Target, a bacterial response regulatory domain-containing protein: MRRKKVLLVDDSHTVLMLHQMMMVERGYETLIARDGLEALARVEVEAPDLVVLDIHMPHLDGLQTCRALRERESTRHTPIILCSTRMEPASVQAGFDSGCTDYLTKPFAGSELAALLNRYLGSERGTRGD

Starting design, a 94-residue minibinder: SLREYQHRKIRKRLREIRKDLRENPDDPGVIDETVEDLLHILVFLKDGEDGFSDDEKEELDAIIEQYDNATAGGDATAEELIEIINALIDLVSQ

Backbone model:
């Protein structure tokens, strides 16, 4: 089974390290980017199956990055999970207004992220045995 | 093993955080960044605690309590955070 490829975008070295370990443990291939501009460059080359995107980053923030991804044919339909420490309804609504697929509050357990990845990517083939 | 690999990466990161904090013990930005980094590390370790012995689980819970006490007032000190970091390094060095 081909491993799904997840782009992790966050300006925190600690968060990137932890999220990468969470995803690799669960059988995902991971790519990293430390800001929105790097993320936009990476998607053109790497074609990730899903993007996990922090909102609060320097240069190009996660909302701006999400909008830019939706404007590109190659990533228009790619699942994007926005991550933030903010849980207020207005902040969450701003995330969905930018075109994200889902919103997750940091910090989160690896099982929480895995559940969203499974929902939007599917983690395994069915049990047909073919 | 994957667990040993993860613990080595966390231990290395904890040492880097500790070094930055020791060099900048009065910098509010460094303190705030340390508080945030430790929270993420604690959540990661707690989520993966099934791989710990009962004694190690109790040790992790004690560290979480120490963290909660240090951060409850929004004024954690470098000294308190270094104690938490040292305890985490010991935990993941088993």
């Amino acid at each position: 089974m081909r491993r799904k490829k997840v782009l992790l975008v966050d300006d925190s070295h600690t968060v990137l390290m932890l999220h990468q370990m969470m995803m690799v443990e669960r059988g995902y291939e991971t790519l990293i980017a430390r800001d929105g501009l790097e993320a936009l460059a990476r998607v053109e080359v790497e074609a990730p199956d899903l993007v996990v995107l922090d909102i609060h980053m320097p240069h190009l923030d996660g909302l701006q990055t999400c909008r830019a991804l939706r404007e590109r044919e190659s990533t228009r339909h790619t699942p994007i999970i926005l991550c933030s420490t903010r849980m207020e309804p207005a902040s969450v609504q701003a995330g969905f207004d930018s075109g994200c697929t889902d919103y997750l509050t940091k910090p989160f357990a690896g099982s929480e992220l895995a559940a969203l990845l499974n929902r939007y990517l599917g983690s395994e083939r069915g049990t047909r045995g073919d | 093993s994957l667990r040993e690999y993860q613990h080595r990466k966390i231990r290395k990161r904890l040492r880097e955080i500790r070094k930055d904090l020791r060099e900048n013990p009065d910098d509010p930005g460094v303190i705030d960044e340390t508080v945030e980094d430790l929270l993420h590390i604690l959540v990661f370790l707690k989520d993966g605690e099934d791989g710990f012995s009962d004694d190690e689980k109790e040790e992790l819970d004690a560290i979480i309590e120490q963290y909660d006490n240090a951060t409850a007032g929004g004024d954690a000190t470098a000294e308190e955070l270094i104690e938490i970091i040292n305890a985490l390094i010991d935990l993941v060095s088993q």

The site on the target combined a helical face (H13, T14, V15, M17, L18, M21, M22 and E25) with a neighbouring stretch from K106 to G110, which includes the loop residues P107, F108 and A109. All structures and binding outcomes here came from a computational model assessing predicted interfaces, and none was measured.

Helix 1 of the starting binder lay along the helical face. Its L2 and Q6 met target E25, while Q6, K9, I10 and R13 together covered target M17, L18 and M21. Helix 2 spanned both parts of the site, with D37 and I41 at target T14, F44 against target L18, M21 and M22, and L39, H40 and V43 around target P107. Binder D47 reached target A109 and G110.

## Round 1: F44→L

Checked in silico, F44→L looked like a large downgrade. In the parent, the binder's F44 ring rested on a hydrophobic patch formed by target L18, M21 and M22. With leucine, the model could not place the binder reliably. Leucine is also hydrophobic, so the patch probably needed the size or flat face of the ring. The starting design remained the parent.

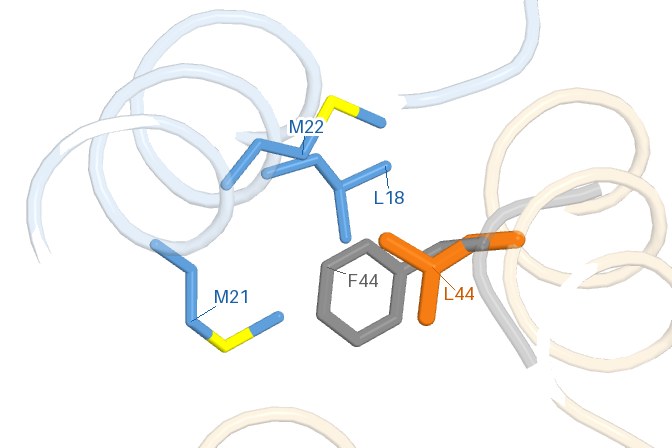
F44→L beside target L18, M21 and M22, with the old side chain in gray, the new one in orange and target residues in blue. These views use one predicted model apiece and draw its polar contacts as dashes; the text follows the consensus of the predictions, so the two can differ.

## Round 2: F44→I

Under F44→I, the predicted interface became far weaker. Again no dependable binding arrangement emerged to replace the ring's contacts with target L18, M21 and M22. Two differently branched aliphatic residues had fared alike, which suggested that losing the ring mattered more than the shape of its replacement. F44 stayed.

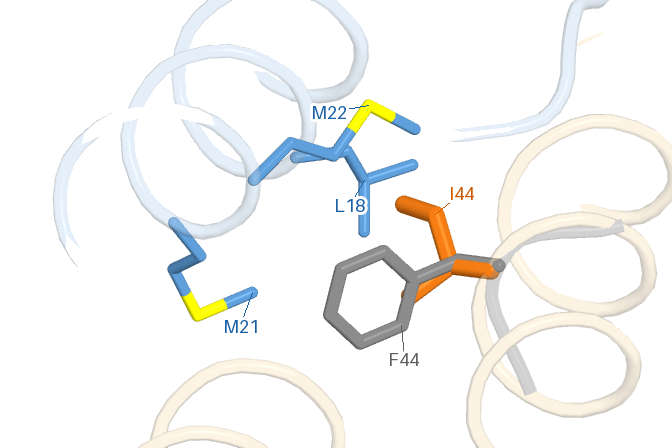
F44→I, with the variant laid onto the parent's pose, beside target L18, M21 and M22.

## Round 3: H40→V

As for H40→V, the design ended up binding worse in the model. Binder H40 had touched target V15 and P107, linking the helical face to the loop. Valine met target L18 instead, and binder I10 lost its contact with target M21. The shorter side chain seemed unable to bridge the two parts of the site, and the change was dropped.

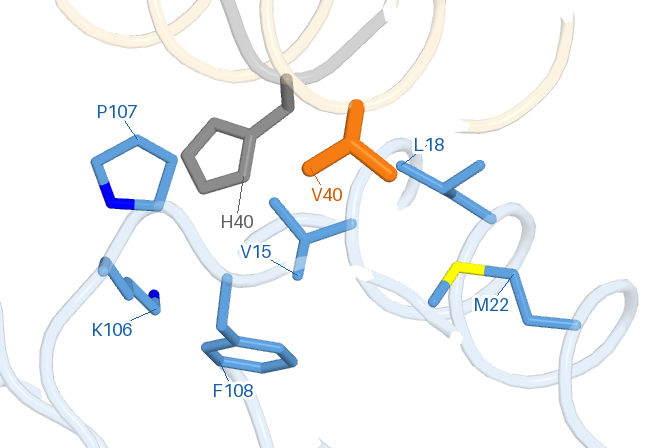
H40→V among target V15, L18, M22, K106, P107 and F108.

## Round 4: E16→T

Benchmarked against the parent, the E16→T variant ranked lower for predicted binding. E16, on binder helix 1, had only grazed target H13, and threonine made no lasting contact with the target. Binder H40 gained a contact with target K106, so the contacts did not readily explain the decline. Threonine's poorer fit to helices may have contributed. E16 was retained.

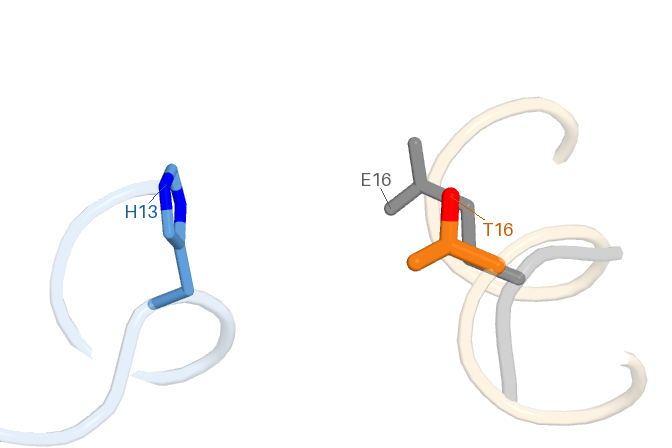
E16→T near target H13.

## Round 5: H40→A

In silico, H40→A looked like a downgrade. Where histidine had leaned on target V15 and P107, alanine only brushed target L18, M22, P107 and F108. The binder shifted, losing the hydrogen bond from its Q6 to target E25 and the contacts of its K9 with target M17 and M21. As with valine, a smaller residue here disturbed helix 1, suggesting that H40 helped seat the whole binder. The parent was kept.

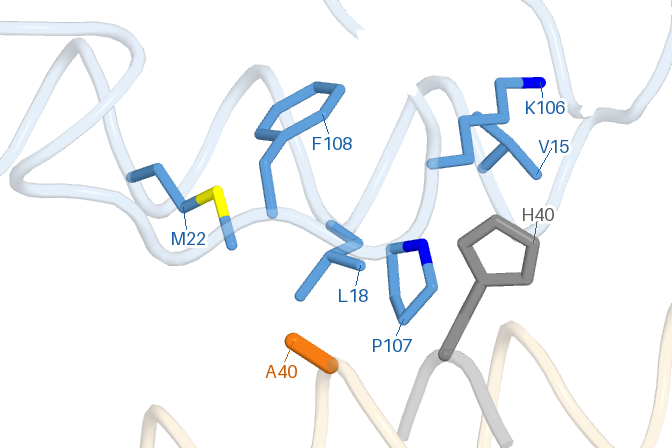
H40→A with target V15, L18, M22, K106, P107 and F108.

## Round 6: I17→H

With I17→H, the modelled interface became much weaker. I17, on binder helix 1, had made only glancing contact with target T14, yet the histidine variant could not be positioned with any certainty. So light a contact hardly accounted for the result. One possibility was that isoleucine supported the binder's own helix packing, which a polar ring would upset. The change was discarded.

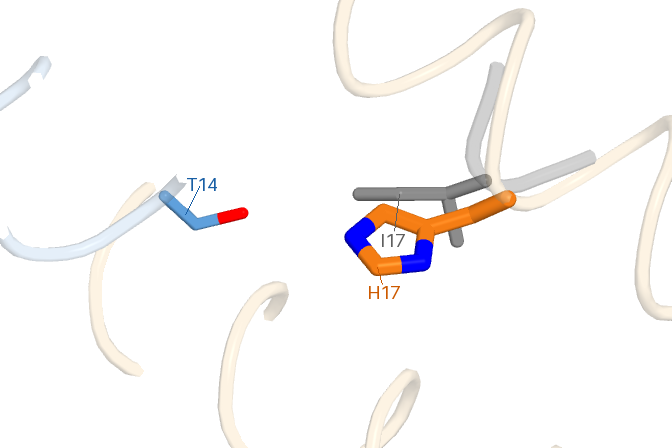
I17→H, with the variant laid onto the parent's pose, near target T14.

## Round 7: I41→Y

As for I41→Y, the design was predicted to bind far worse. Binder I41 had sat against target T14, whereas tyrosine met target P107, F108 and A109 in a displaced pose. Binder L2 lost its contact with target E25, binder Q6 its hydrogen bond to the same residue, and binder K9 its contact with target M17. The large ring probably did not fit the original space. I41 stayed.

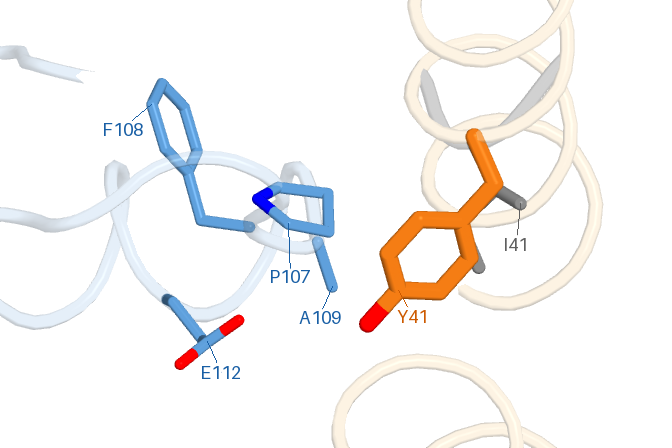
I41→Y, with the parent laid onto the new pose, beside target P107, F108, A109 and E112.

## Round 8: D68→E

Set against the parent, the D68→E variant ranked about equally for computed binding. Position 68 lay on binder helix 3, and neither residue there kept up any contact with the target. A swap that preserved charge away from the interface had little obvious means of affecting it, and it was not carried forward.

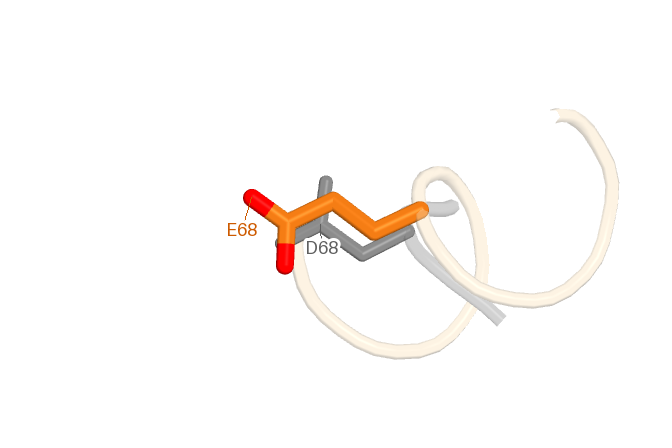
D68→E, with no target residue close enough to be drawn.

## Round 9: K9→I

Checked computationally, K9→I looked like a step down. Both side chains lay against target M17 and M21, so the contacts alone left the result unexplained. Lysine's long, flexible carbon chain may have followed the methionines while keeping its charge in water, something the shorter, branched isoleucine could not imitate. K9 was kept.

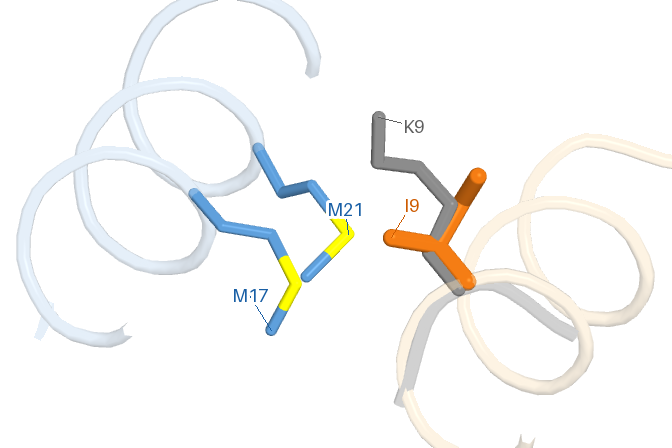
K9→I beside target M17 and M21.

## Round 10: L39→K

Under L39→K, the predicted interface became stronger. Lysine on binder helix 2 preserved leucine's contact with target P107, and binder R13 gained one with target H13. Lysine could plausibly offer its carbon chain to the proline while exposing a charged tip to solvent, though the link to the new helix 1 contact was unclear. This variant became the parent.

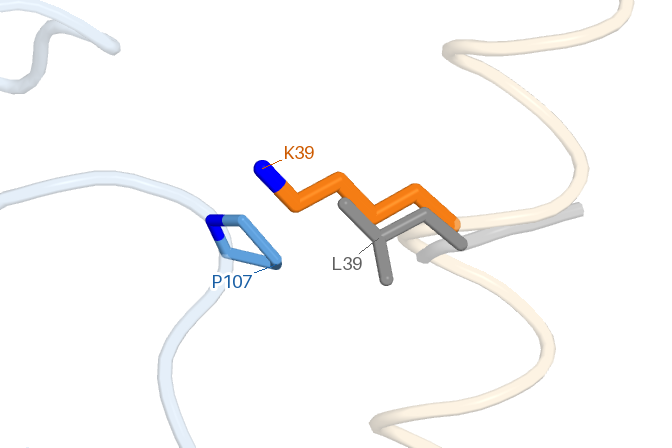
L39→K beside target P107.

## Round 11: V43→F

With V43→F, the design ended up binding better in the model. Valine had reached only target P107, while phenylalanine extended along the loop to target F108 and A109 as well. The broad ring likely covered more of this nonpolar surface. The change joined K39 in the new parent.

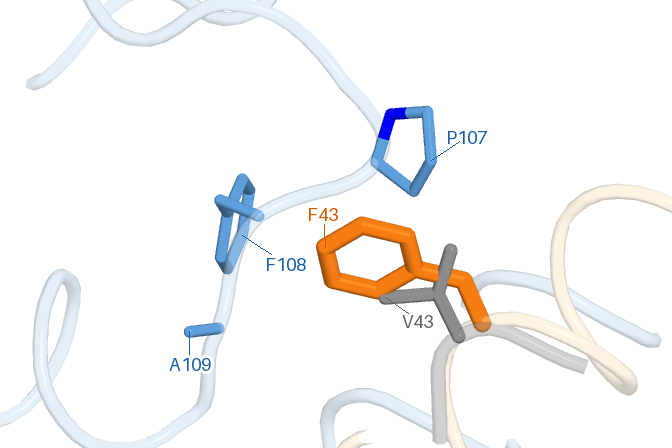
V43→F with target P107, F108 and A109.

## Round 12: L2→R

Benchmarked against that parent, the L2→R variant ranked higher for predicted binding. Leucine, at the start of binder helix 1, had simply rested against target E25. Arginine kept that contact and added a hydrogen bond to the same residue's backbone. A long, positively charged side chain probably suited this acidic edge of the site. R2 was carried forward with K39 and F43.

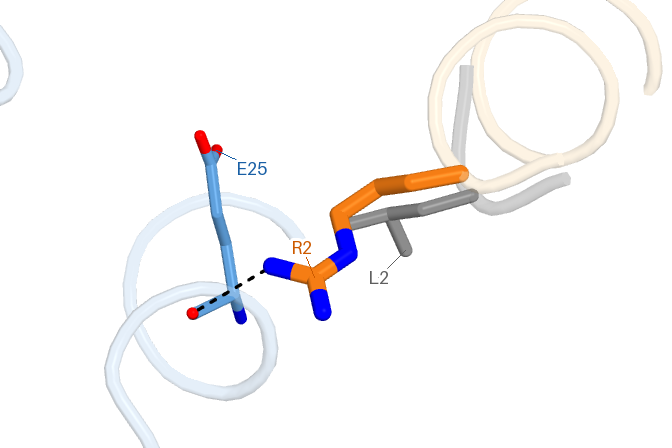
L2→R beside target E25.

## Round 13: D37→N

Checked in silico, D37→N looked like a downgrade. Aspartate and asparagine both touched target T14 and hydrogen-bonded to it, so the contacts showed no cause. The two are nearly the same size, which pointed to the lost negative charge, perhaps because a carboxylate accepts hydrogen bonds more strongly than an amide. D37 remained.

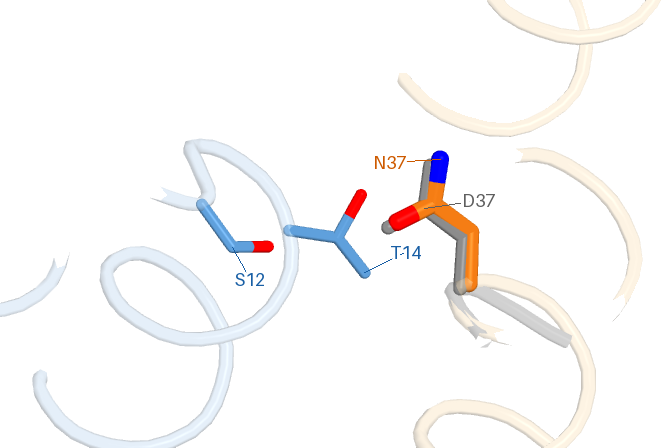
D37→N near target S12 and T14.

## Round 14: R2→K

Under R2→K, the computed interface became neither clearly stronger nor weaker. Lysine still lay against target E25 but lacked the backbone hydrogen bond, while binder R13 gained a hydrogen bond to target H13. Either that bond compensated, or the length and charge shared by lysine and arginine were what counted. The parent kept R2.

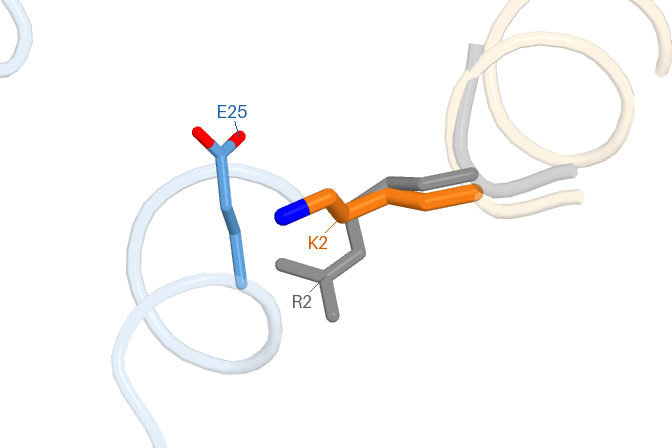
R2→K beside target E25.

## Round 15: F43→L

As for F43→L, the design was expected to bind worse. In the current parent, binder F43 lay against target P107 and F108. Leucine reached both, but binder H40 lost the contact it now had with target K106. With valine and leucine each ranking below phenylalanine, the loop appeared to favor a broad aromatic surface. F43 stayed.

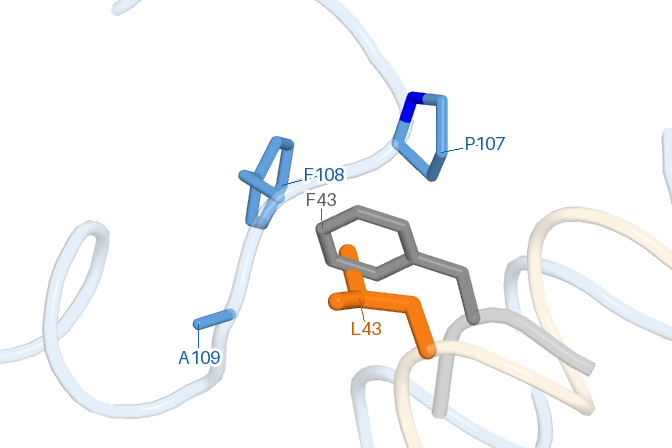
F43→L with target P107, F108 and A109.

## Round 16: D37→T

Compared with the parent, the D37→T variant ranked far lower for predicted binding. Threonine still touched target T14 but no longer hydrogen-bonded to it. Asparagine had given up the charge, whereas threonine gave up both charge and bond, which may explain the steeper fall. The change was dropped.

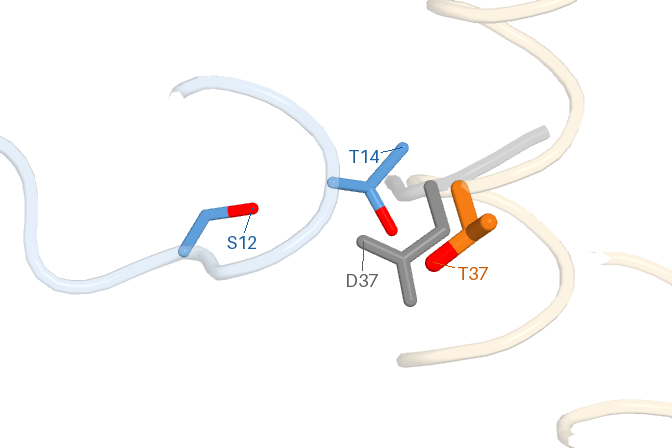
D37→T near target S12 and T14.

## Round 17: K39→L

In silico, K39→L looked like a wash. The restored leucine only skimmed target P107, where lysine had made fuller contact. Binder R2 lost its hydrogen bond to the target E25 backbone, and binder H40 its contact with target K106, without evident cost. Lysine's advantage in round 10 may therefore have faded once F43 and R2 were present. The parent kept K39.

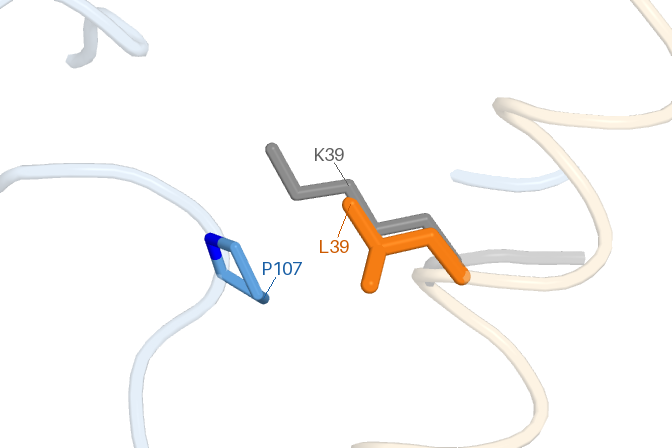
K39→L beside target P107.

## The final design

The best design was the round 12 variant, carrying L2→R + L39→K + V43→F. It ranked far above the start for predicted binding, and its interface was modelled with confidence.

Final sequence: SRREYQHRKIRKRLREIRKDLRENPDDPGVIDETVEDLKHILFFLKDGEDGFSDDEKEELDAIIEQYDNATAGGDATAEELIEIINALIDLVSQ

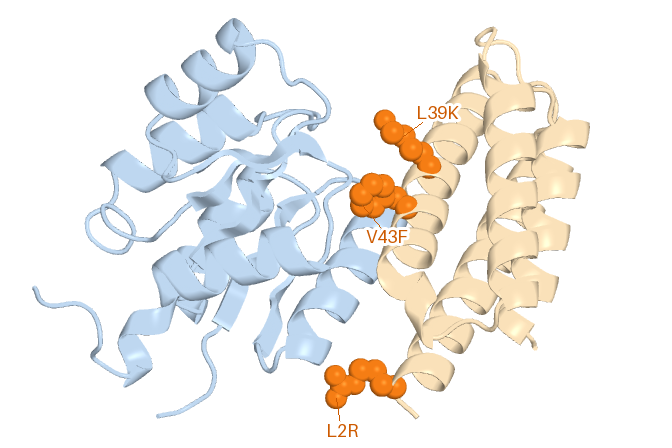
The whole final complex, with the target in pale blue, the binder in pale orange and the side chains changed from the start as orange spheres.

## What the target wanted

The predictions favored a binder that held the target's helical face and adjacent loop together. Phenylalanine was preferred at binder position 44, over target L18, M21 and M22, and at position 43, against target P107 and F108. Histidine at binder position 40 bridged the two regions. Around target T14, the model preferred a charged, hydrogen-bonding aspartate at binder position 37 and isoleucine at 41.

On binder helix 1, it favored arginine or lysine at position 2, near target E25, and lysine at 9, across the target methionines. Lysine at binder position 39 helped in one background but was dispensable in another. Binder Q6, I10, R13 and D47 also contacted the target, but were never varied.

The changes to avoid, by these predictions, were smaller aliphatic residues at binder positions 40, 43 and 44, a bulky ring at 41, and neutral replacements at 9 or 37. Binder E16 and I17 were also best left alone on this evidence, since replacing either lowered predicted binding even though they scarcely reached the target.